Q: The target is a DUF1830 domain-containing protein from Cyanophyceae.

Target sequence: MNSLSSQASPKNLCCYVNSTRHIQIARIIDVPNWYFERVVFPGERLMFEAPLEAHLEIHTGSMASAILMDTIPCERLRVRSSVSAASL

Starting nanobody, numbered sequentially along the chain: EVQLVESGGGLVQPGRSLTLSCAASGFTVSTYLMGWYRQAPGKQRELVAAIYEGRIDYADSVKGRFTISRDNAKNSIYLQMNSLRPEDTALYYCARWSFGRGEPVYIYWGQGTQVTVSS

The predicted pose of the binder on its target:
């Protein structure tokens, strides 16, 4: 495929809250040519932009290696912008 | 190569204090999520304390008694353990988290240092 669009994949503002008592690694690895990864402490809020078709993986290290706890579609994490609300 | 060397364990009476040290080599402690874990006989290894940049977290069972700290000049982390209880008896491990694109999240372990709290 040689005619890659100059148009980036649409991204939306997303919010994830670590409501557990465990440190987590949040990462997105299923978007071509794009990688996202953050450490999220208990009670922290993570704000980020991602394509809604992407999936946020949540890992925790309670054992010898991290355990994948959850895989969340970014669509479910979408934040409604106050700018978007004002333009309705 | 990544190495983590723990020291400072020993036999102490309940209510006393110990300081554990972890000397790191092959990487810079300040750029990684670092932690202390412990494993009591017949139990799973559990996180005790973690530090990443300016953020710190503790297991509920040790809050107010244990303090994790980092000394970047010595490339080391520490665990100050106060008001020790028999339930704190365990093998204590220094740990570094590793993660990256396409890689499983992984933890590097030291050899451990024994802490025994008994009358």
């Amino acid at each position: 495929m040689n005619s890659l669009s100059s148009q980036a994949s649409p991204k939306n503002l997303c919010c994830y809250v670590n409501s557990t008592r465990h440190i987590q690694i949040a990462r997105i690895i299923d978007v071509p040519n794009w990688y996202f990864e953050r450490v999220v402490f208990p009670g922290e809020r993570l704000m980020f932009e991602a394509p809604l078709e992407a999936h946020l993986e949540i890992h925790t290290g309670s054992m010898a290696s991290a355990i994948l706890m959850d895989t969340i579609p970014c669509e479910r994490l979408r934040v409604r912008s106050s700018v978007s609300a004002a333009s309705l | 190569e990544v190495q983590l060397v723990e020291s400072g364990g020993g036999l102490v009476q309940p209510g006393r204090s110990l300081t554990l040290s972890c000397a790191a080599s092959g990487f810079t402690v300040s750029t990684y999520l670092m932690g202390w874990y412990r494993q009591a006989p017949g139990k799973q290894r559990e996180l005790v304390a973690a530090i990443y940049e300016g953020r710190i977290d503790y297991a509920d069972s040790v809050k107010g008694r244990f303090t994790i700290s980092r000394d970047n000049a010595k490339n080391s982390i520490y665990l100050q353990m106060n008001s020790l209880r028999p339930e704190d008896t365990a093998l204590y491990y220094c740990a570094r988290w590793s993660f990256g694109r396409g890689e499983p999240v992984y933890i590097y372990w030291g050899q451990g240092t024994q802490v025994t709290v008994s009358s």

A: None of these binders has been made or assayed, so all structures and binding effects are predictions.

Q: What is the binding consequence of Y52V/F99Y/P104Y in the nanobody?

A: Predicted binding is about unaltered, and the starting design remains the parent sequence. In CDR2, the smaller V52 keeps target V39 but no longer reaches target F41. In CDR3, Y99 sits against target I25, E37 and V39 as phenylalanine does, adding a backbone hydrogen bond to target Y35. Binder position 104 makes little contact either way.

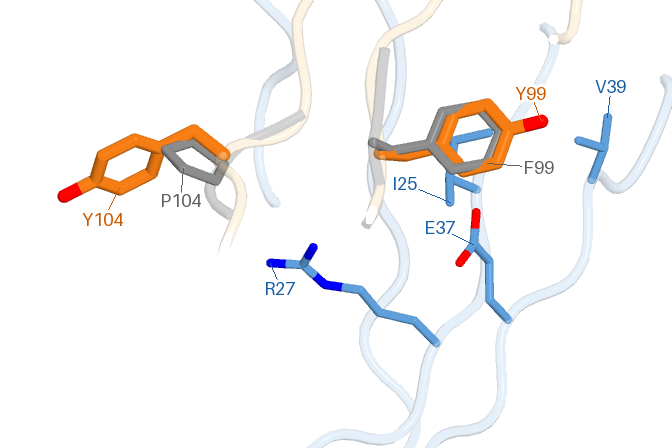
F99Y/P104Y, with old side chains in gray, new ones in orange, and target I25, R27, E37 and V39 in blue. Dashes in these pictures mark polar contacts in a single prediction; a bond that most other predictions lack is treated as absent in the text.

Q: Does L33F/D57S/I107L help or hurt?

A: It is predicted to hurt. The larger F33 in CDR1 reaches target V39 as well as I23, and position 107 in CDR3 moves from target G61 to S65 and A66. In CDR2, however, the short S57 gives up target I23 and P42, keeping only F41. That loss may outweigh the gains, though the three mutations cannot be separated here.

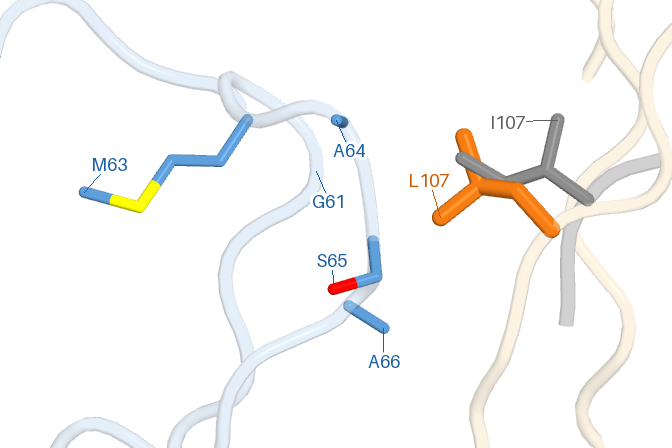
I107L beside target G61, A64, S65 and A66.

Q: Where does A50L/P104A/I107N land relative to the parent sequence?

A: Below it in predicted binding. L50 in CDR2 settles against target I23, while A104, like the proline, only grazes target R27. N107 trades nonpolar contact with target G61 for a hydrogen bond to the backbone of target A64, and binder G100 loses its bond to target E37. An amide is costly to remove from water, which may make the trade at 107 a poor one.

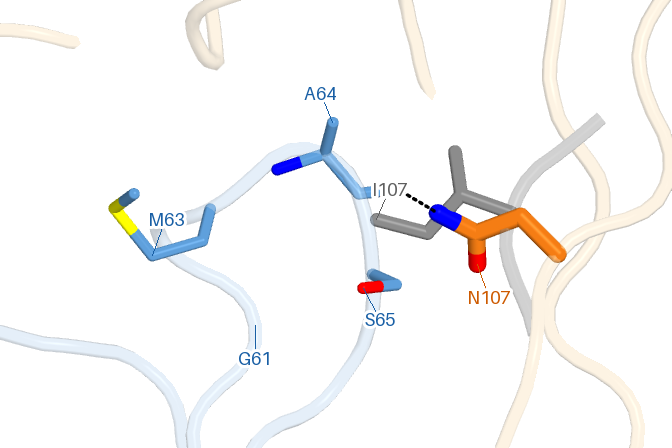
I107N beside target G61, M63, A64 and S65.

Q: Does G100Y/Y106H/I107L outperform the parent sequence?

A: Yes, it is predicted to, and this candidate becomes the parent sequence. Within CDR3, position 100 exchanges backbone hydrogen bonds to target Y35 and E37 for one to R27. H106 just brushes target A66, L107 rests on target A66 instead of G61, and binder V105 gains target R27. The loop may fit better overall, but no single mutation can take the credit.

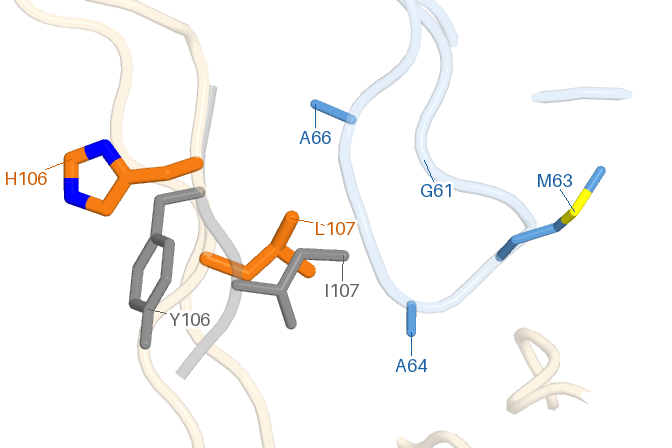
Y106H/I107L beside target G61, M63, A64 and A66.

Q: Is binding lost with F99M/P104L/V105W?

A: Yes, predicted binding declines. The flexible M99 adds target V39, and L104 stays marginal. The bulky W105 picks up target I25, T60 and G61 but leaves R27. Meanwhile binder W97 loses target T60, and binder Y100 its bond to target R27, so the new tryptophan may gain contact at its neighbors' expense.

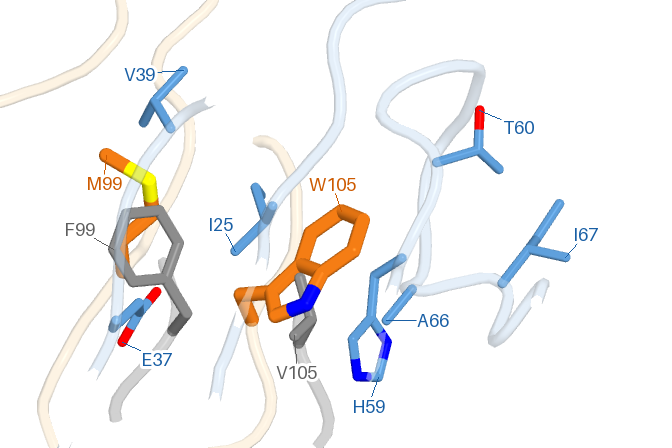
F99M/V105W beside target I25, E37, V39, H59, T60 and A66.

Q: Should Y100R/H106Y/L107D be considered a downgrade?

A: Yes, a large predicted downgrade. The backbone bond at position 100 moves from target R27 to Y35, and Y106 meets target G61. D107 has no stable contact where leucine rests on target A66, and binder F99 loses target I25. A carboxylate probably suits that small nonpolar patch poorly.

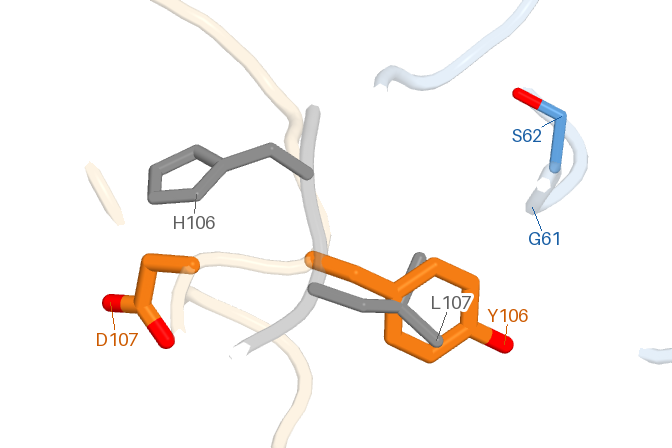
H106Y/L107D beside target G61 and S62, with the old binder laid onto the new pose.

Q: What does L33M/A50F/R55K do to binding?

A: It greatly reduces predicted binding. M33 adds target I25, and F50 presses on target I23. In CDR2, K55 keeps arginine's salt bridge to target E44 and its contact with F41, but not its packing against E44. Binder W97 also loses target T60, and binder Y100 its bond to R27. These modest shifts do not readily explain so large a drop.

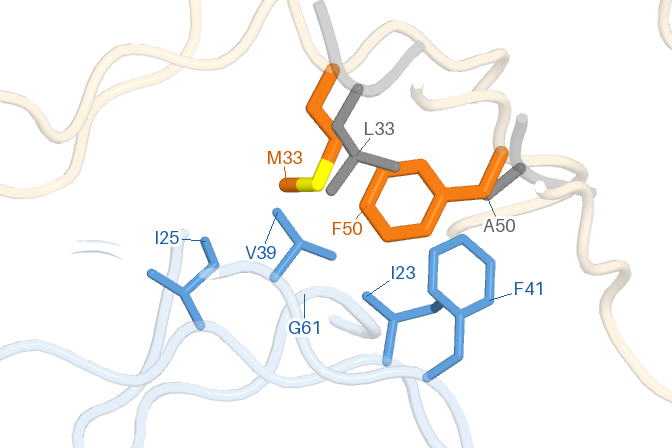
L33M/A50F beside target I23, I25, V39 and F41.

Q: Does R55E/G102D/P104Y help or hurt?

A: It is predicted to hurt badly, and no reliable bound arrangement emerges. In the parent sequence, G102 and P104 hardly meet the target, whereas R55 lies against target F41 and pairs with target E44. Glutamate would turn that attraction into repulsion, a plausible cause, though there are no new contacts to confirm it.

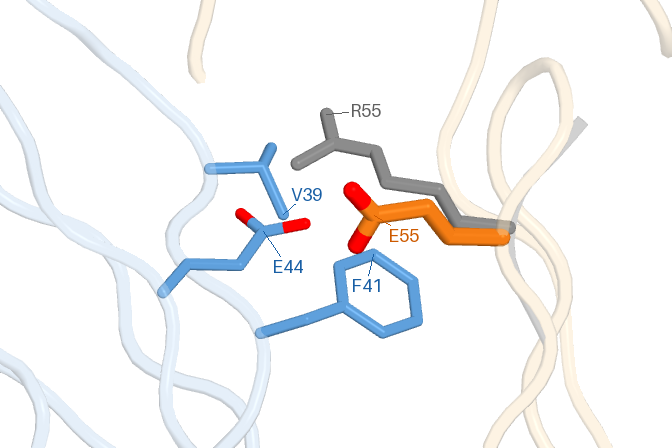
R55E beside target V39, F41 and E44, with the variant laid onto the earlier design's pose.

Q: Where does V105L land?

A: Above the parent sequence in predicted binding, so it is carried forward. Valine touches target R27, H59 and A66, while leucine touches T60 and A66. Binder Y37 and L107 gain target A64, and binder W97 gains target I23, although binder L33 loses V39 and Y100 its bond to R27. The gain belongs to this one mutation, whose extra carbon may seat the surrounding interface more snugly.

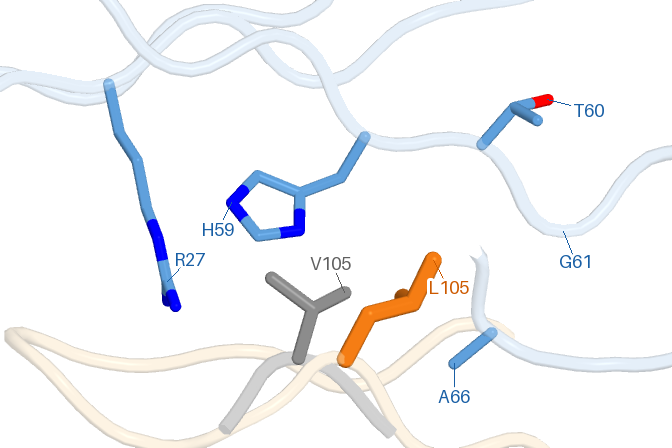
V105L beside target R27, H59, T60 and A66.

Q: Does T28P/R101P/L105V outperform the new parent sequence?

A: No, it is predicted to underperform by far. Position 28 in CDR1 stays out of the interface. P101 still touches target Y35 but loses the backbone hydrogen bond to target E37, consistent with proline having no amide hydrogen. V105 undoes a favorable mutation, and framework L47 comes away from target S62. The reversal and the stiff prolines may both contribute.

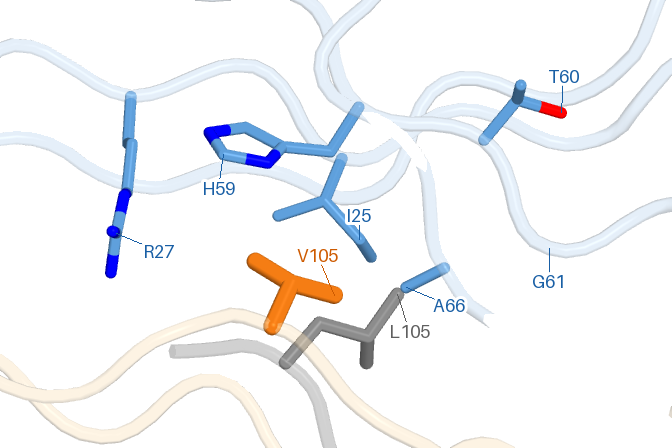
L105V beside target R27, H59, T60 and A66.

Q: Is binding lost with R55S/F99L/L107G?

A: Yes, predicted binding falls sharply, and the candidate cannot be placed with confidence. In the parent sequence, R55 engages target V39, F41 and E44, F99 covers target I25, E37 and V39, and L107 meets target A64. Shrinking all three probably removes support from several parts of the site at once.

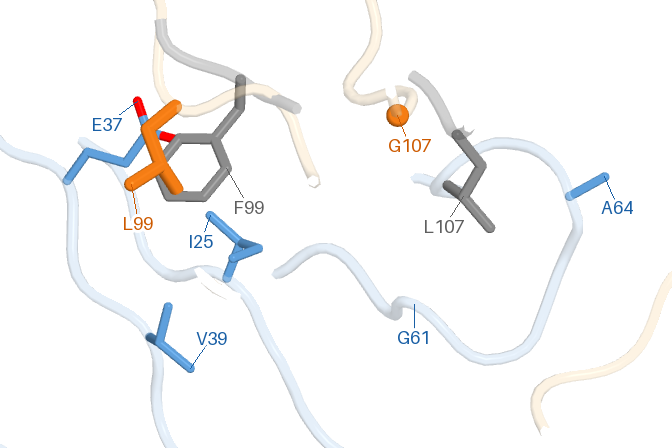
F99L/L107G beside target I25, E37, V39 and A64.

Q: Would D57S/Y100G/H106K count as a downgrade?

A: Yes, a predicted downgrade. G100 recovers its backbone bonds to target Y35 and E37, and K106 only skims target A66. Neutral S57 gives up the salt bridge that D57 now makes with target R21, along with contact to target P42. Framework Y37 also loses target G61 and A64. The missing charge is one likely contributor.

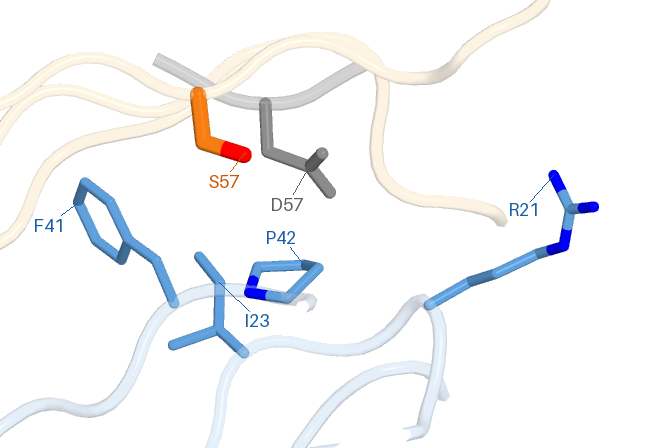
D57S beside target R21, I23, F41 and P42.

Q: How would you summarize the effect of R55I/W97L/L105W?

A: Much reduced predicted binding, with no dependable structure for the complex. Isoleucine cannot replace R55's salt bridge to target E44, and leucine is small beside W97, whose rings span target I23, I25, T60 and G61. Tryptophan may also crowd the space L105 fills by target T60 and A66. Any of these could matter.

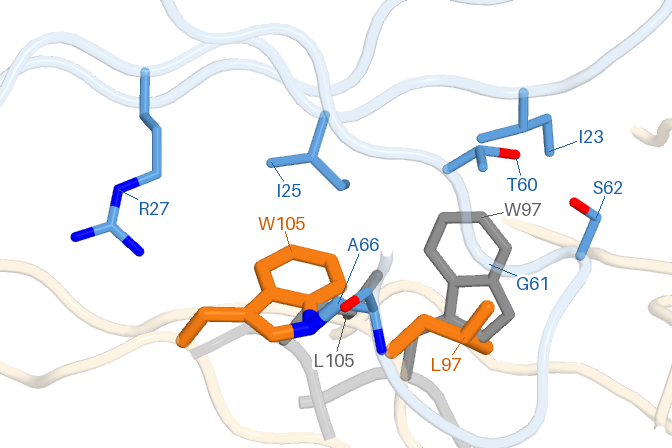
W97L/L105W beside target I23, I25, T60, G61 and A66.

Q: Does T31I/D57A/L105P help or hurt?

A: It hurts predicted binding. Position 31 in CDR1 makes no lasting contact either way. A57 keeps target F41 but loses the R21 salt bridge and P42, while P105 shifts from target T60 and A66 to I25 and H59. Framework Y37 and R45 also leave target A64. Both interface mutations are suspects.

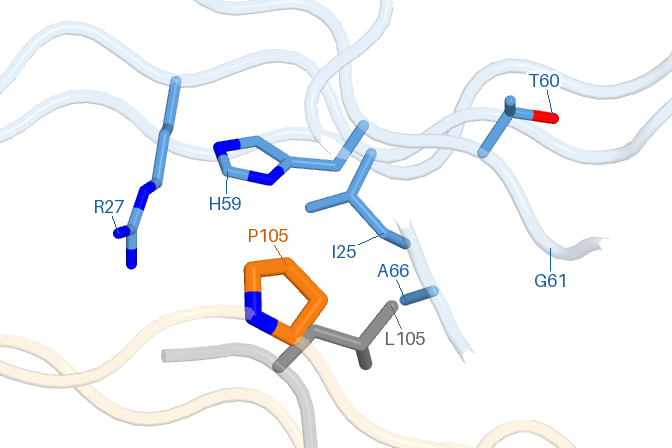
L105P beside target I25, H59, T60 and A66.

Q: Where does D57Q land relative to the parent sequence?

A: Far below it in the predictions. Glutamine keeps target F41 and P42 and adds I23, but the salt bridge to target R21 becomes a hydrogen bond to its backbone. Binder framework contacts with target A64 and a backbone bond to S62 also disappear. Extra packing apparently cannot make up for losing aspartate.

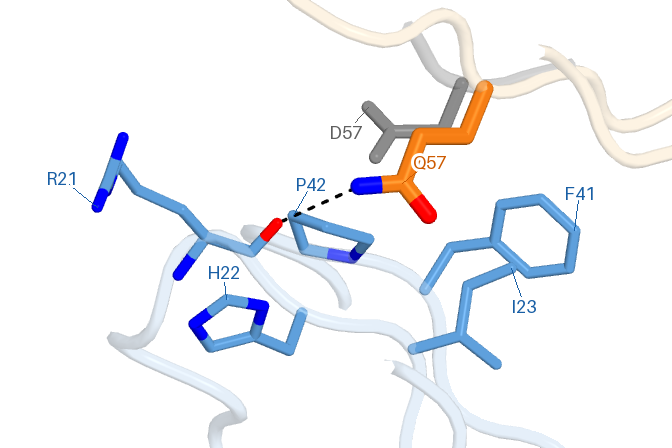
D57Q beside target R21, I23, F41 and P42.

Q: Does D57E/G102V/E103S outperform the parent sequence?

A: No, it is expected to bind far more weakly. E57 keeps the negative charge and touches target I23, F41 and P42, yet forms no salt bridge with R21. In CDR3, the backbone bond to target R27 passes from position 103 to V102. Together with D57Q, this suggests that aspartate's short reach matters as well as its charge, although the CDR3 mutations may share the blame.

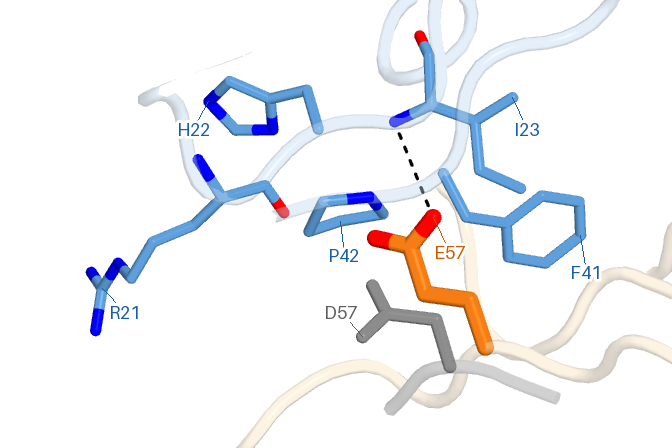
D57E beside target R21, I23, F41 and P42.

Q: Is binding lost with G54D/S98G/P104S?

A: No, predicted binding is gained, and this candidate becomes the parent sequence. Positions 54 in CDR2 and 98 in CDR3 have no stable target contact before or after, and S104 only brushes target R27 and H59. Elsewhere, binder F99 and L105 gain target H59 and binder L107 gains G61, while a backbone bond to target S62 and packing on Y35 go. The effect seems indirect, perhaps because adding glycine and removing proline lets CDR3 settle differently.

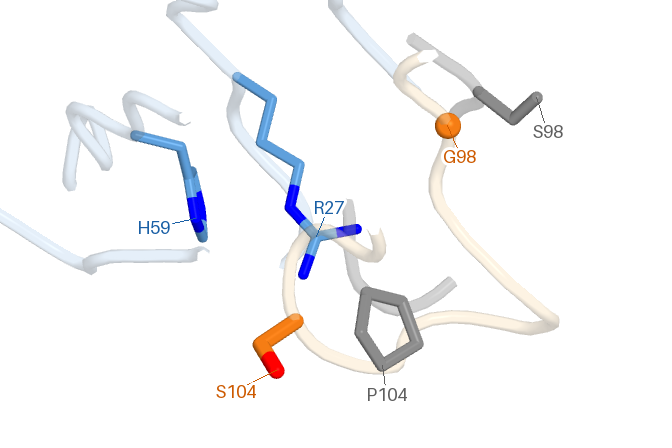
S98G/P104S beside target R27 and H59.

Q: Should F99Y be considered a downgrade from that parent sequence?

A: Yes, a severe predicted downgrade. Phenylalanine contacts target I25, R27, E37 and H59, while tyrosine keeps only E37. Binder L105 also loses target T60, and binder L107 loses G61. The first candidate carries the same mutation with no net loss, so room for the hydroxyl probably depends on the surrounding sequence and how the loop sits.

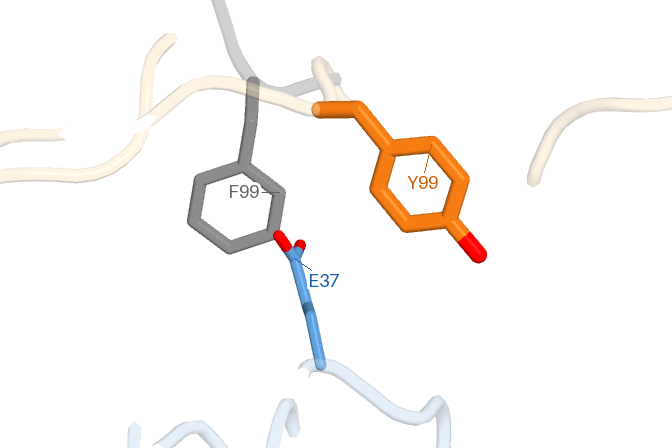
F99Y beside target E37, with the old binder laid onto the new pose.

Q: What is the binding consequence of L105P alone?

A: Greatly reduced predicted binding. Leucine spans target H59, T60 and A66, whereas proline reaches only H59. Binder Y37, L47 and W97 also lose target A64, S62 and I23, respectively. Proline's compact ring probably both underfills the site and constrains the loop.

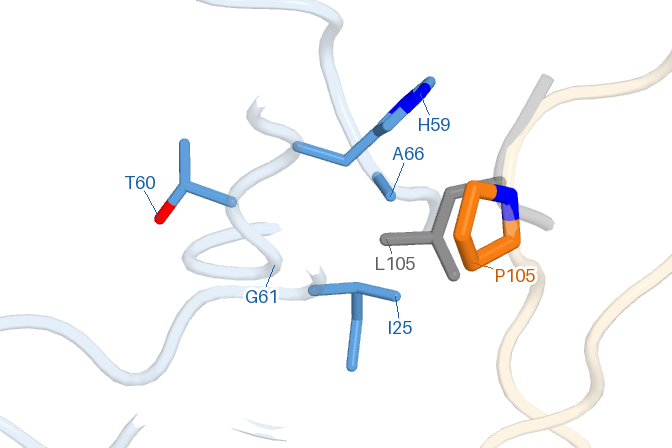
L105P beside target I25, H59, T60 and A66.

Q: Which candidate is best overall?

A: The one carrying G54D/S98G/G100Y/P104S/V105L/Y106H/I107L. It is predicted to bind far better than the starting nanobody, with a confidently modelled interface.

Its sequence: EVQLVESGGGLVQPGRSLTLSCAASGFTVSTYLMGWYRQAPGKQRELVAAIYEDRIDYADSVKGRFTISRDNAKNSIYLQMNSLRPEDTALYYCARWGFYRGESLHLYWGQGTQVTVSS

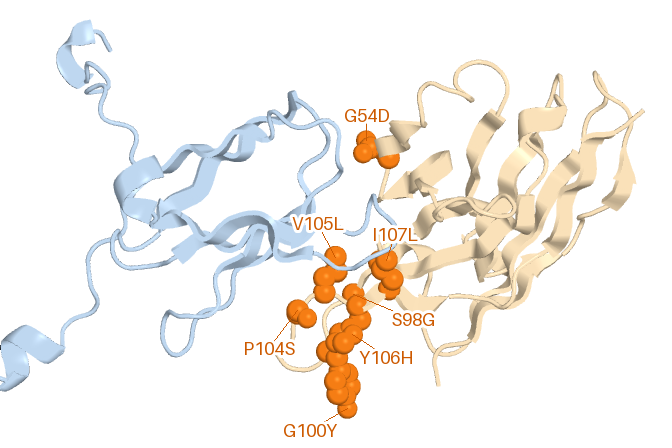
The whole final complex, with the target in pale blue, the binder in pale orange and side chains that differ from the start as orange spheres.

Q: What does this target want from a binder?

A: The predictions favor a CDR3 with closely fitted nonpolar side chains. Binder W97 covers target I23, I25, T60 and G61, and binder F99 lies against target I25, R27, E37 and H59. Leucine at 105 suits target H59, T60 and A66 better than valine or proline, and leucine at 107 follows the target loop at G61, A64 and S65. Framework Y37, R45, L47 and W109 hold that same loop, while binder G102 and E103 make backbone hydrogen bonds to target R27.

In CDR2, they favor arginine at 55, against target V39, F41 and E44, and aspartate at 57, beside target I23 and F41. Every candidate that replaces either fares worse, though only 57 is changed alone. Its salt bridge to target R21 appears in an earlier parent sequence but not in the final complex, so that pairing may be only part of its value.

The predictions argue against proline at 105 and, in the final loop, tyrosine at 99. Less certainly, since the mutations come in groups, they also disfavor tryptophan at 105, a polar residue or glycine at 107, and bulk at 50. Added contact is not reliably a gain, and positions that scarcely touch the target are worth varying, since they may influence how the main side chains sit.